Fitting a nanobody to a DUF6894 protein

A surface that mixes exposed hydrophobic side chains with polar and charged ones poses a double problem: a binder must cover the greasy parts while replacing the hydrogen bonds to water that the polar parts give up. The site studied here, on a DUF6894 domain-containing protein from Bradyrhizobium, was such a surface, built from a helix and its neighbouring loops and strands. Every structure described below was computed, and every gain, loss or tie was a calculated estimate, not a measurement.

The target sequence was: MPIFYFDLRDGDAISVDEVGMRLPGLAPARDLAMQVLNSFATQAEGNPQKSYLCEMIIEVRDEKGNVSEVTRRRPTRH

The starting nanobody was: EVQLVESGGGLVQPGGSLRLSCAASGFTFGSNDFIHWVRRAPGKGEELVARILLNLGSTYYADSVKGRFTISADISKNTAYLQMNSLRVEDTAVYYCARSRIELSGRTLKFLPEHWGQGTLVTVSS

Backbone model:
């Protein structure tokens, strides 16, 4: 399985994932990123100190350097 | 030591059902864990079959198994499951359970090393 990297973007700052995860393709990688973002939203529920988690973006990056942006700000159909 | 042990594989006819189990020892499944079921058919690459994030219960399924397979976990038994219904010959594979844990350290997302089981063989044949 190819490796995908999950870079975390907070405004202009980006935290680069140097570990990655083996996944069979972009679709399951994007879904994993959305699961993570949904987990962040749950952690922020009722906790104003964690509200910054709801505004984070995950950039899913493949081994060739192609990037796919995942965000909660515009709901996805899947 | 840390182990994942799959069980429940076997020979089944097309249209049949099996339930795979993945029992953890040496560590406890937690809310930040992803549990994955991956299969490897003879002469083919690996395919992610299903995944669950334990804190949300949110799931992912490969298109090839949607509506037929169900992933679940019982944290009190430290065990994950894959219910496989309406089995087809093309589901024949060795099925592996794997666990990964995510951490948010400051503003850095980190995946801890994966743990893998030994696999259990599922054969679907008339």
């Amino acid at each position: 399985m190819p490796i995908f990297y999950f870079d975390l973007r907070d405004g202009d700052a980006i935290s680069v994932d140097e570990v990655g995860m083996r996944l069979p393709g972009l679709a399951p990688a994007r879904d994993l990123a959305m699961q993570v973002l949904n987990s962040f939203a749950t952690q922020a529920e009722g906790n104003p100190q964690k509200s910054y988690l709801c505004e984070m973006i995950i950039e899913v990056r493949d081994e060739k350097g192609n990037v796919s942006e995942v965000t909660r700000r515009r709901p996805t159909r899947h | 030591e840390v182990q994942l042990v799959e069980s429940g594989g076997g020979l089944v006819q097309p249209g049949g059902s099996l339930r795979l189990s993945c029992a953890a020892s040496g560590f406890t499944f937690g809310s930040n864990d992803f549990i994955h079921w991956v299969r490897r058919a003879p002469g083919k690459g690996e395919e992610l079959v299903a995944r669950i994030l334990l804190n949300l219960g949110s799931t992912y399924y490969a298109d090839s198994v949607k509506g037929r397979f169900t992933i679940s976990a019982d944290i009190s038994k430290n065990t994950a499951y894959l219910q496989m219904n309406s089995l087809r010959v093309e589901d024949t594979a060795v099925y592996y359970c794997a666990r990964s844990r995510i951490e948010l350290s400051g503003r850095t997302l980190k995946f801890l090393p994966e743990h893998w089981g030994q696999g259990t063989l599922v054969t679907v044949s008339s």

Residues are numbered sequentially along each chain, not by an antibody scheme. The nanobody's first two binding loops, CDR1 and CDR2, lay against the target helix that carries Asp31, Leu32, Gln35, Val36 and Ser39. The third, CDR3, touched the same helix and reached across to target Asp10 and Met21, while the framework met target Met1, Pro24 and Pro28. The starting sequence served as the current lead until a mutant outranked it.

The Ser58Asn mutant looked, in prediction, like a worse binder than the current lead. Ser58, in CDR2, had hydrogen-bonded to target Gln35 through both its backbone and its hydroxyl. Asparagine is also polar, but its longer side chain may have fitted this spacing poorly. The mutant could not be placed reliably enough to check.

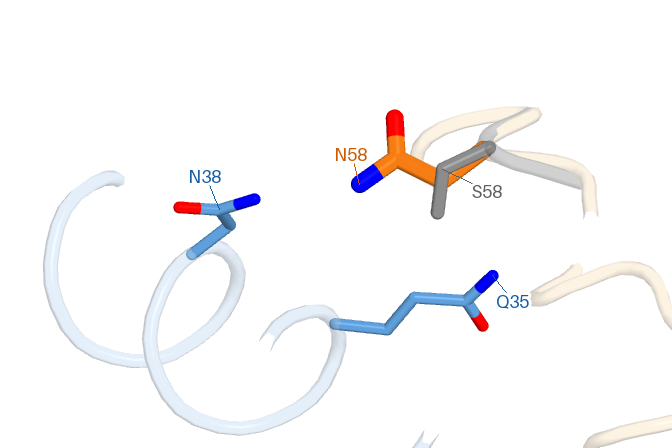
Ser58Asn is shown near target Gln35 and Asn38, with the old side chain gray, the new one orange and target residues blue. These views use one predicted model apiece and draw its polar contacts as dashes; a bond that most other predictions lack is treated as absent in the text.

According to the model, binding after Ser58His + Arg107Val moved downward. The pair replaced the small serine with a ring and removed a CDR3 arginine that had formed a salt bridge with target Asp10 and rested against Tyr52 and Met56. Either change could have been costly, and there was no trustworthy structure of the mutant to consult.

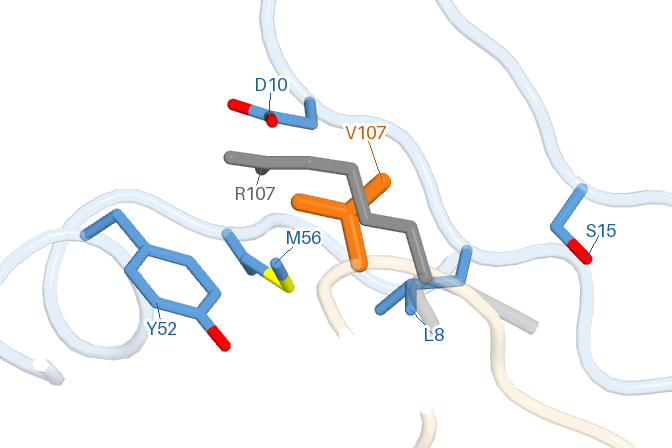
Arg107Val is shown with target Asp10, Ser15, Tyr52 and Met56.

For Thr108Ile, predicted affinity stayed about level, and the edit was not kept. This CDR3 threonine had only grazed target Leu8 and Ser15. Where the isoleucine lay was uncertain, but a position with so little contact could plausibly accept either side chain.

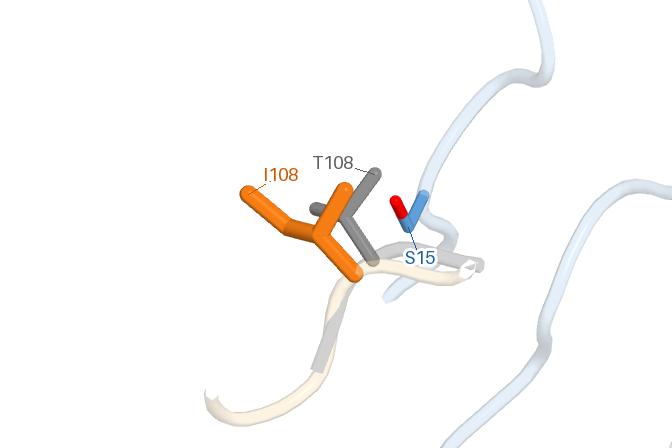
Thr108Ile is shown beside target Ser15.

Taken on its own, Leu56Tyr was predicted to disfavor binding. The CDR2 leucine had leaned against Asn38, Ser39 and Thr42 of the target helix. Although those neighbours are polar, a tyrosine brings its hydroxyl on a large, rigid ring, which may have been hard to accommodate. No dependable geometry was obtained to confirm this.

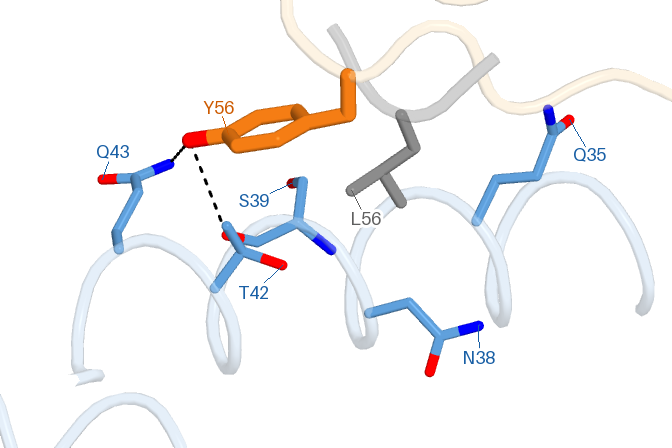
Leu56Tyr is shown with target Asn38, Ser39 and Thr42.

The Asn55Asp + Ile102Phe mutant looked like a far better binder in the calculations and became the current lead. In CDR2, Asp55 kept the hydrogen bond to target Ser39, and in CDR3, Phe102 kept the contact with target Val36. Nearby, binder Leu104 gained a contact with the target's Leu53, while binder Leu56 drew away from Ser39. A carboxylate is a strong acceptor for a serine hydroxyl, and a phenyl ring can cover more hydrophobic surface than isoleucine. Both explanations were reasonable, but the credit belonged to the pair because neither edit was tried alone.

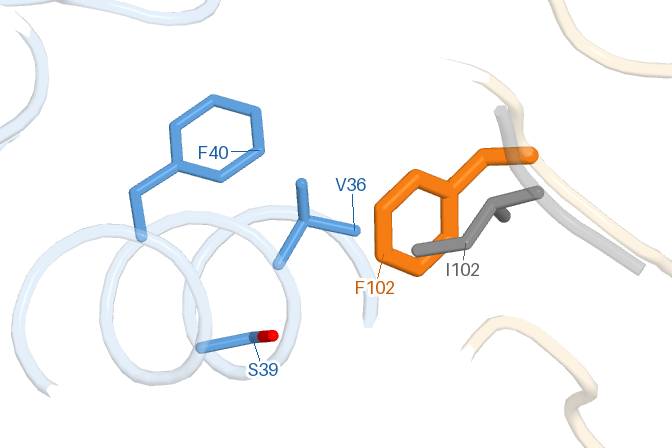
Ile102Phe is shown with target Val36, Ser39 and Phe40.

After Leu53Trp + Leu56Gly, modelled binding fell sharply. These two CDR2 leucines had covered the target helix, the first at Gln35 and the second at Asn38 and Thr42. Tryptophan adds considerable bulk, whereas glycine removes a side chain and loosens the backbone. With the mutant's arrangement unresolved, crowding and lost packing were both possible causes.

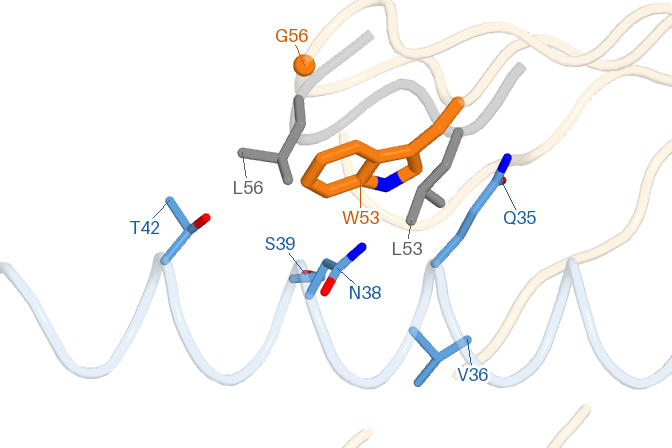
Leu53Trp + Leu56Gly is shown with target Gln35, Asn38, Ser39 and Thr42.

Phe34Leu registered a drop in predicted affinity. The CDR1 phenylalanine had spanned target Leu32, Gln35 and Val36, but leucine reached only Leu32. Binder Arg51 also lost its hydrogen bonds to target Gln35 and the Pro28 backbone, and binder Ser58 exchanged its backbone bond to Gln35 for packing. The ring therefore seemed both to cover the helix and to help position its polar neighbours.

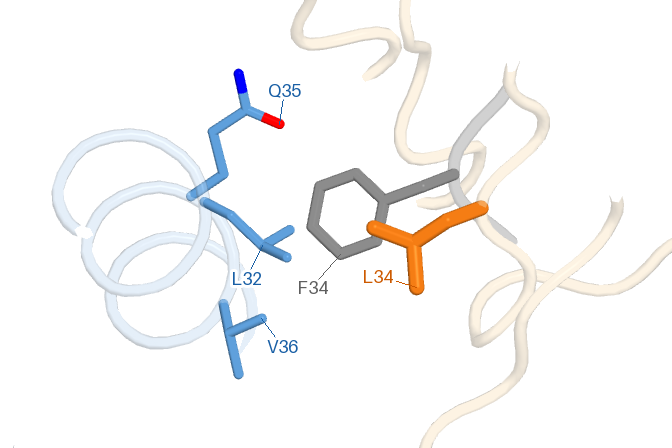
Phe34Leu is shown with target Leu32, Gln35 and Val36.

By itself, Glu114Leu appeared roughly neutral for computed binding and was not carried forward. The CDR3 glutamate had lain against target Met21 and Arg22 and hydrogen-bonded to the Arg22 backbone. Leucine preserved the packing without the bond, and binder Phe111 picked up target Val36. Losing the bond may have been offset by no longer having to bury part of a charged group.

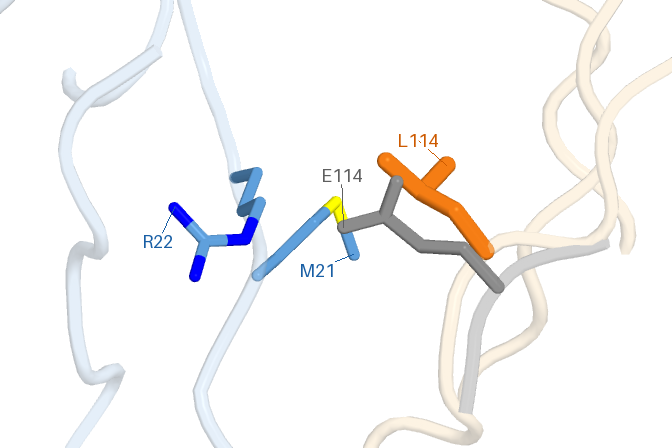
Glu114Leu is shown with target Met21 and Arg22.

The Leu53Phe mutant was predicted to be a better binder than the current lead, and it took that place with Asp55 and Phe102 retained. Where the binder's leucine had touched only target Gln35, phenylalanine extended to Ser39. Elsewhere, binder Val38 gained target Met1 and binder Phe111 gained Asp17. Against this, Gln35 lost its bonds to binder Arg51 and the Ser58 backbone, and binder Leu56 left Thr42. Broader coverage of the helix by a flat ring may have outweighed those losses.

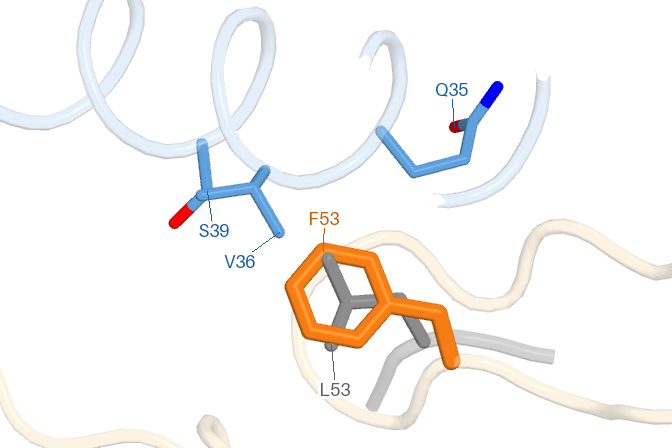
Leu53Phe is shown with target Gln35, Val36 and Ser39.

In the model, Ser58Arg + Ser100Leu moved binding downward. Arg58 lay against target Gln35 without the serine's hydrogen bond. Leu100, in CDR3, touched target Met21 just as serine had, and binder Phe111 lost Asp17. Both side chains had grown without finding a new partner, although the cost could not be divided between them.

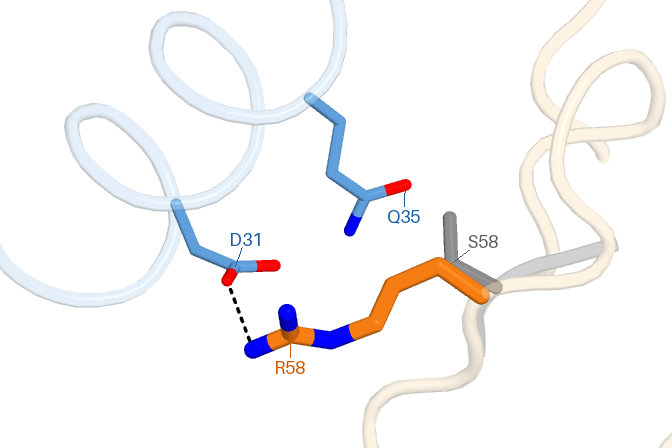
Ser58Arg is shown with target Asp31 and Gln35.

With Arg107Val + Glu114Tyr, predicted affinity was far lower. Val107 still met target Tyr52 and Met56 but could not form the salt bridge with Asp10. Tyr114 rested on target Met21 in place of the hydrogen bond to the Arg22 backbone, and binder Phe111 again lost Asp17. Packing alone seemed a poor replacement for these polar links when both went at once.

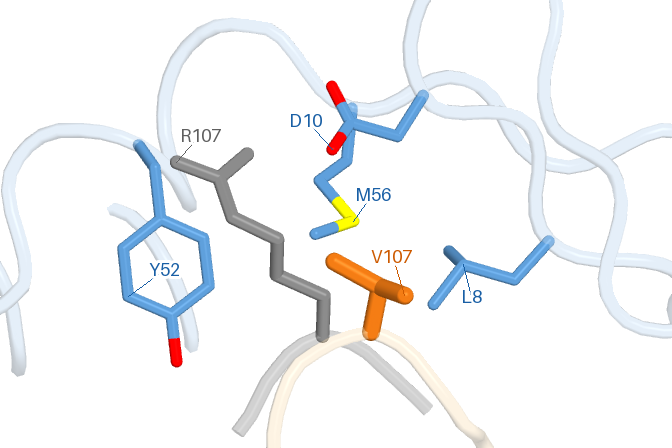
Arg107Val is shown with target Leu8, Asp10, Tyr52 and Met56.

Taken alone, Phe34Tyr appeared to disfavor modelled binding strongly. The tyrosine made a new hydrogen bond to the backbone of target Leu32 and stayed against Leu32 and Val36. However, it lost Gln35, and binder Arg51 lost its bond to the Pro28 backbone. An added hydrogen bond need not be a net gain, because the hydroxyl must also shed water and find room.

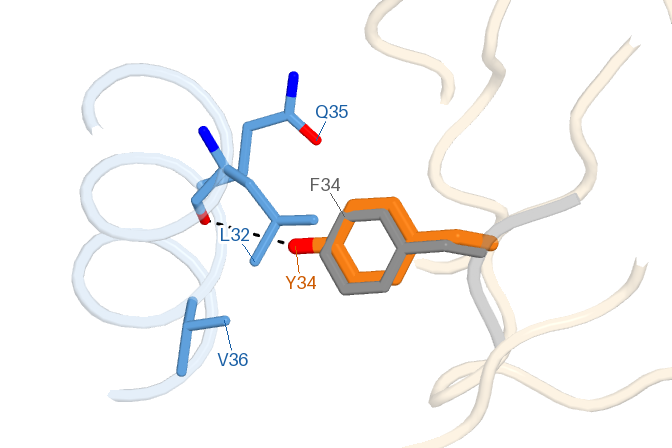
Phe34Tyr is shown with target Leu32, Gln35 and Val36.

The Glu114Gln mutant looked like a far better binder in prediction and became the current lead, keeping the earlier accepted edits. Glutamine retained the hydrogen bond to the target Arg22 backbone and also settled against Met21 and Arg22. Binder Leu48, Leu56 and Leu109 gained target Pro28, Ser39 and Val36 respectively, while the contacts of binder Val38 with Met1 and Phe111 with Asp17 lapsed. Glutamine has nearly the shape of glutamate but is uncharged and can both donate and accept hydrogen bonds. Since leucine had merely tied, the benefit probably came from dropping the charge while keeping the bond.

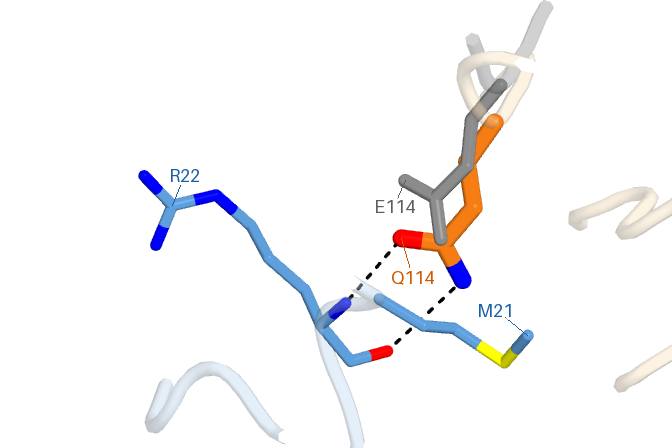
Glu114Gln is shown with target Met21 and Arg22.

Computed binding after Phe34Trp + Arg107Gly moved steeply downward. Trp34 covered target Leu32 and Val36 and hydrogen-bonded to Gln35. Gly107, however, only brushed target Leu8 and Met56, giving up the Asp10 salt bridge and the arginine's packing. The backbone bond from binder Gly106 to target Tyr52 also disappeared, as did the contacts of binder Leu56 with Ser39 and Tyr60 with Asp31. These losses suggested a loosened CDR3, though the larger ring could have contributed too.

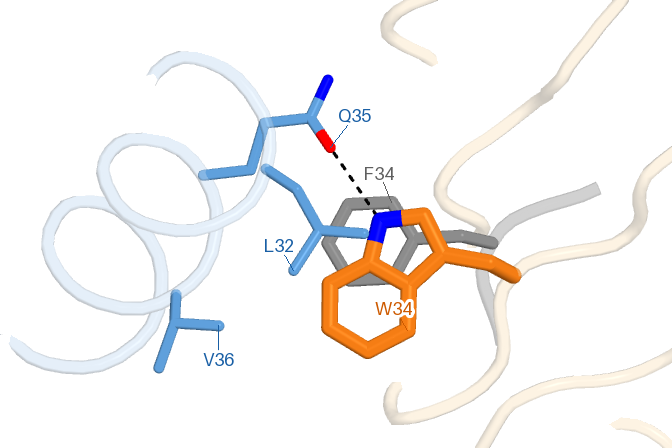
Phe34Trp is shown with target Leu32, Gln35 and Val36.

Phe34Tyr + Arg107Met showed a large fall in predicted affinity. No reliable structure emerged, but methionine, though long and flexible, cannot replace arginine's charge opposite target Asp10. Because Phe34Tyr had already been very unfavorable alone, this result said little about the separate cost of Arg107Met.

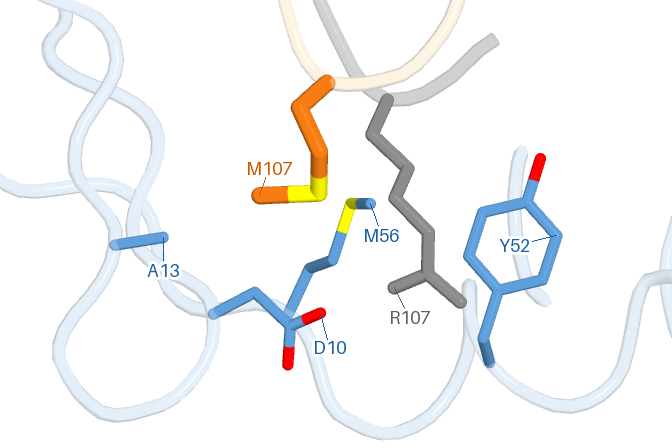
Arg107Met is shown with target Asp10, Ala13, Tyr52 and Met56.

On its own in the lead containing Gln114, Phe34Tyr was again predicted to disfavor binding strongly. This time the tyrosine touched target Leu32, Gln35 and Val36 just as phenylalanine had, so the contacts did not explain the result. A penalty for burying the hydroxyl would fit both backgrounds.

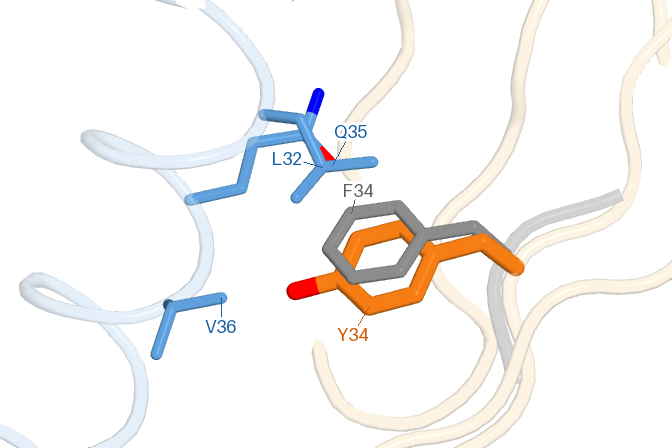
Phe34Tyr is shown beside target Leu32, Gln35 and Val36.

The Ser100Thr mutant looked, by calculation, like a worse binder than the current lead. Both side chains touched target Met21, and no change in contacts accounted for the decline. Together with the earlier pair containing Ser100Leu, it suggested limited room at this position.

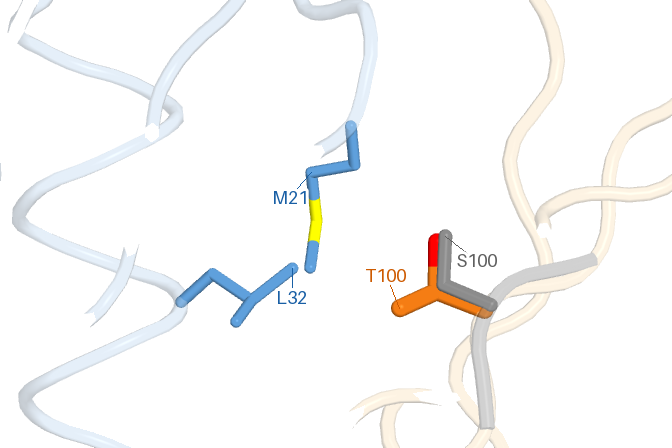
Ser100Thr is shown with target Met21 and Leu32.

The best design overall carried Leu53Phe + Asn55Asp + Ile102Phe + Glu114Gln. It was predicted to bind far better than the start, and its interface was modelled with confidence.

Its sequence was: EVQLVESGGGLVQPGGSLRLSCAASGFTFGSNDFIHWVRRAPGKGEELVARIFLDLGSTYYADSVKGRFTISADISKNTAYLQMNSLRVEDTAVYYCARSRFELSGRTLKFLPQHWGQGTLVTVSS

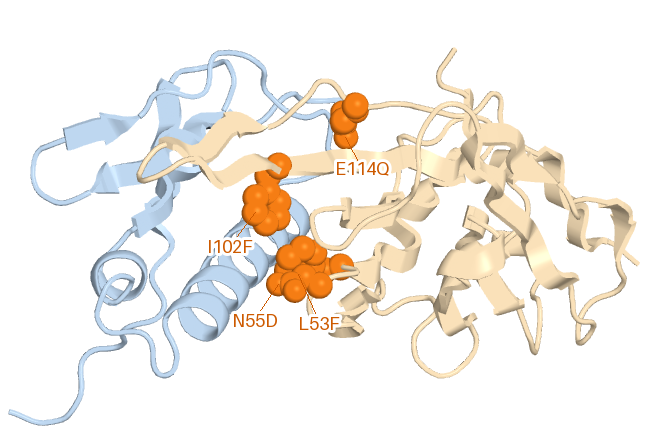
The final complex is shown with the target pale blue, the binder pale orange and the side chains that differ from the start as orange spheres.

For this target, the predictions favored a binder that covered the helix with phenyl rings: Phe34 over target Leu32, Gln35 and Val36, Phe53 over Gln35 and Ser39, and Phe102 on Val36. Around these they favored well-matched polar groups, with binder Ser58 bonding to target Gln35, Asp55 to Ser39, and an uncharged Gln114 to the Arg22 backbone. The support for Asp55 and Phe102 applied only to the pair. The best design also kept salt bridges from binder Arg51 to target Asp31 and from Arg107 to Asp10, although the first was never edited and the second only alongside other changes.

The predictions argued against shrinking Phe34 or giving it a hydroxyl, enlarging Ser58 or Ser100, and putting tyrosine in place of Leu56. Every mutant lacking Arg107 also ranked lower. Added bulk or an extra hydrogen bond was no guarantee of a predicted gain, which seemed to depend on matching each side chain's size and polarity to the patch it faced.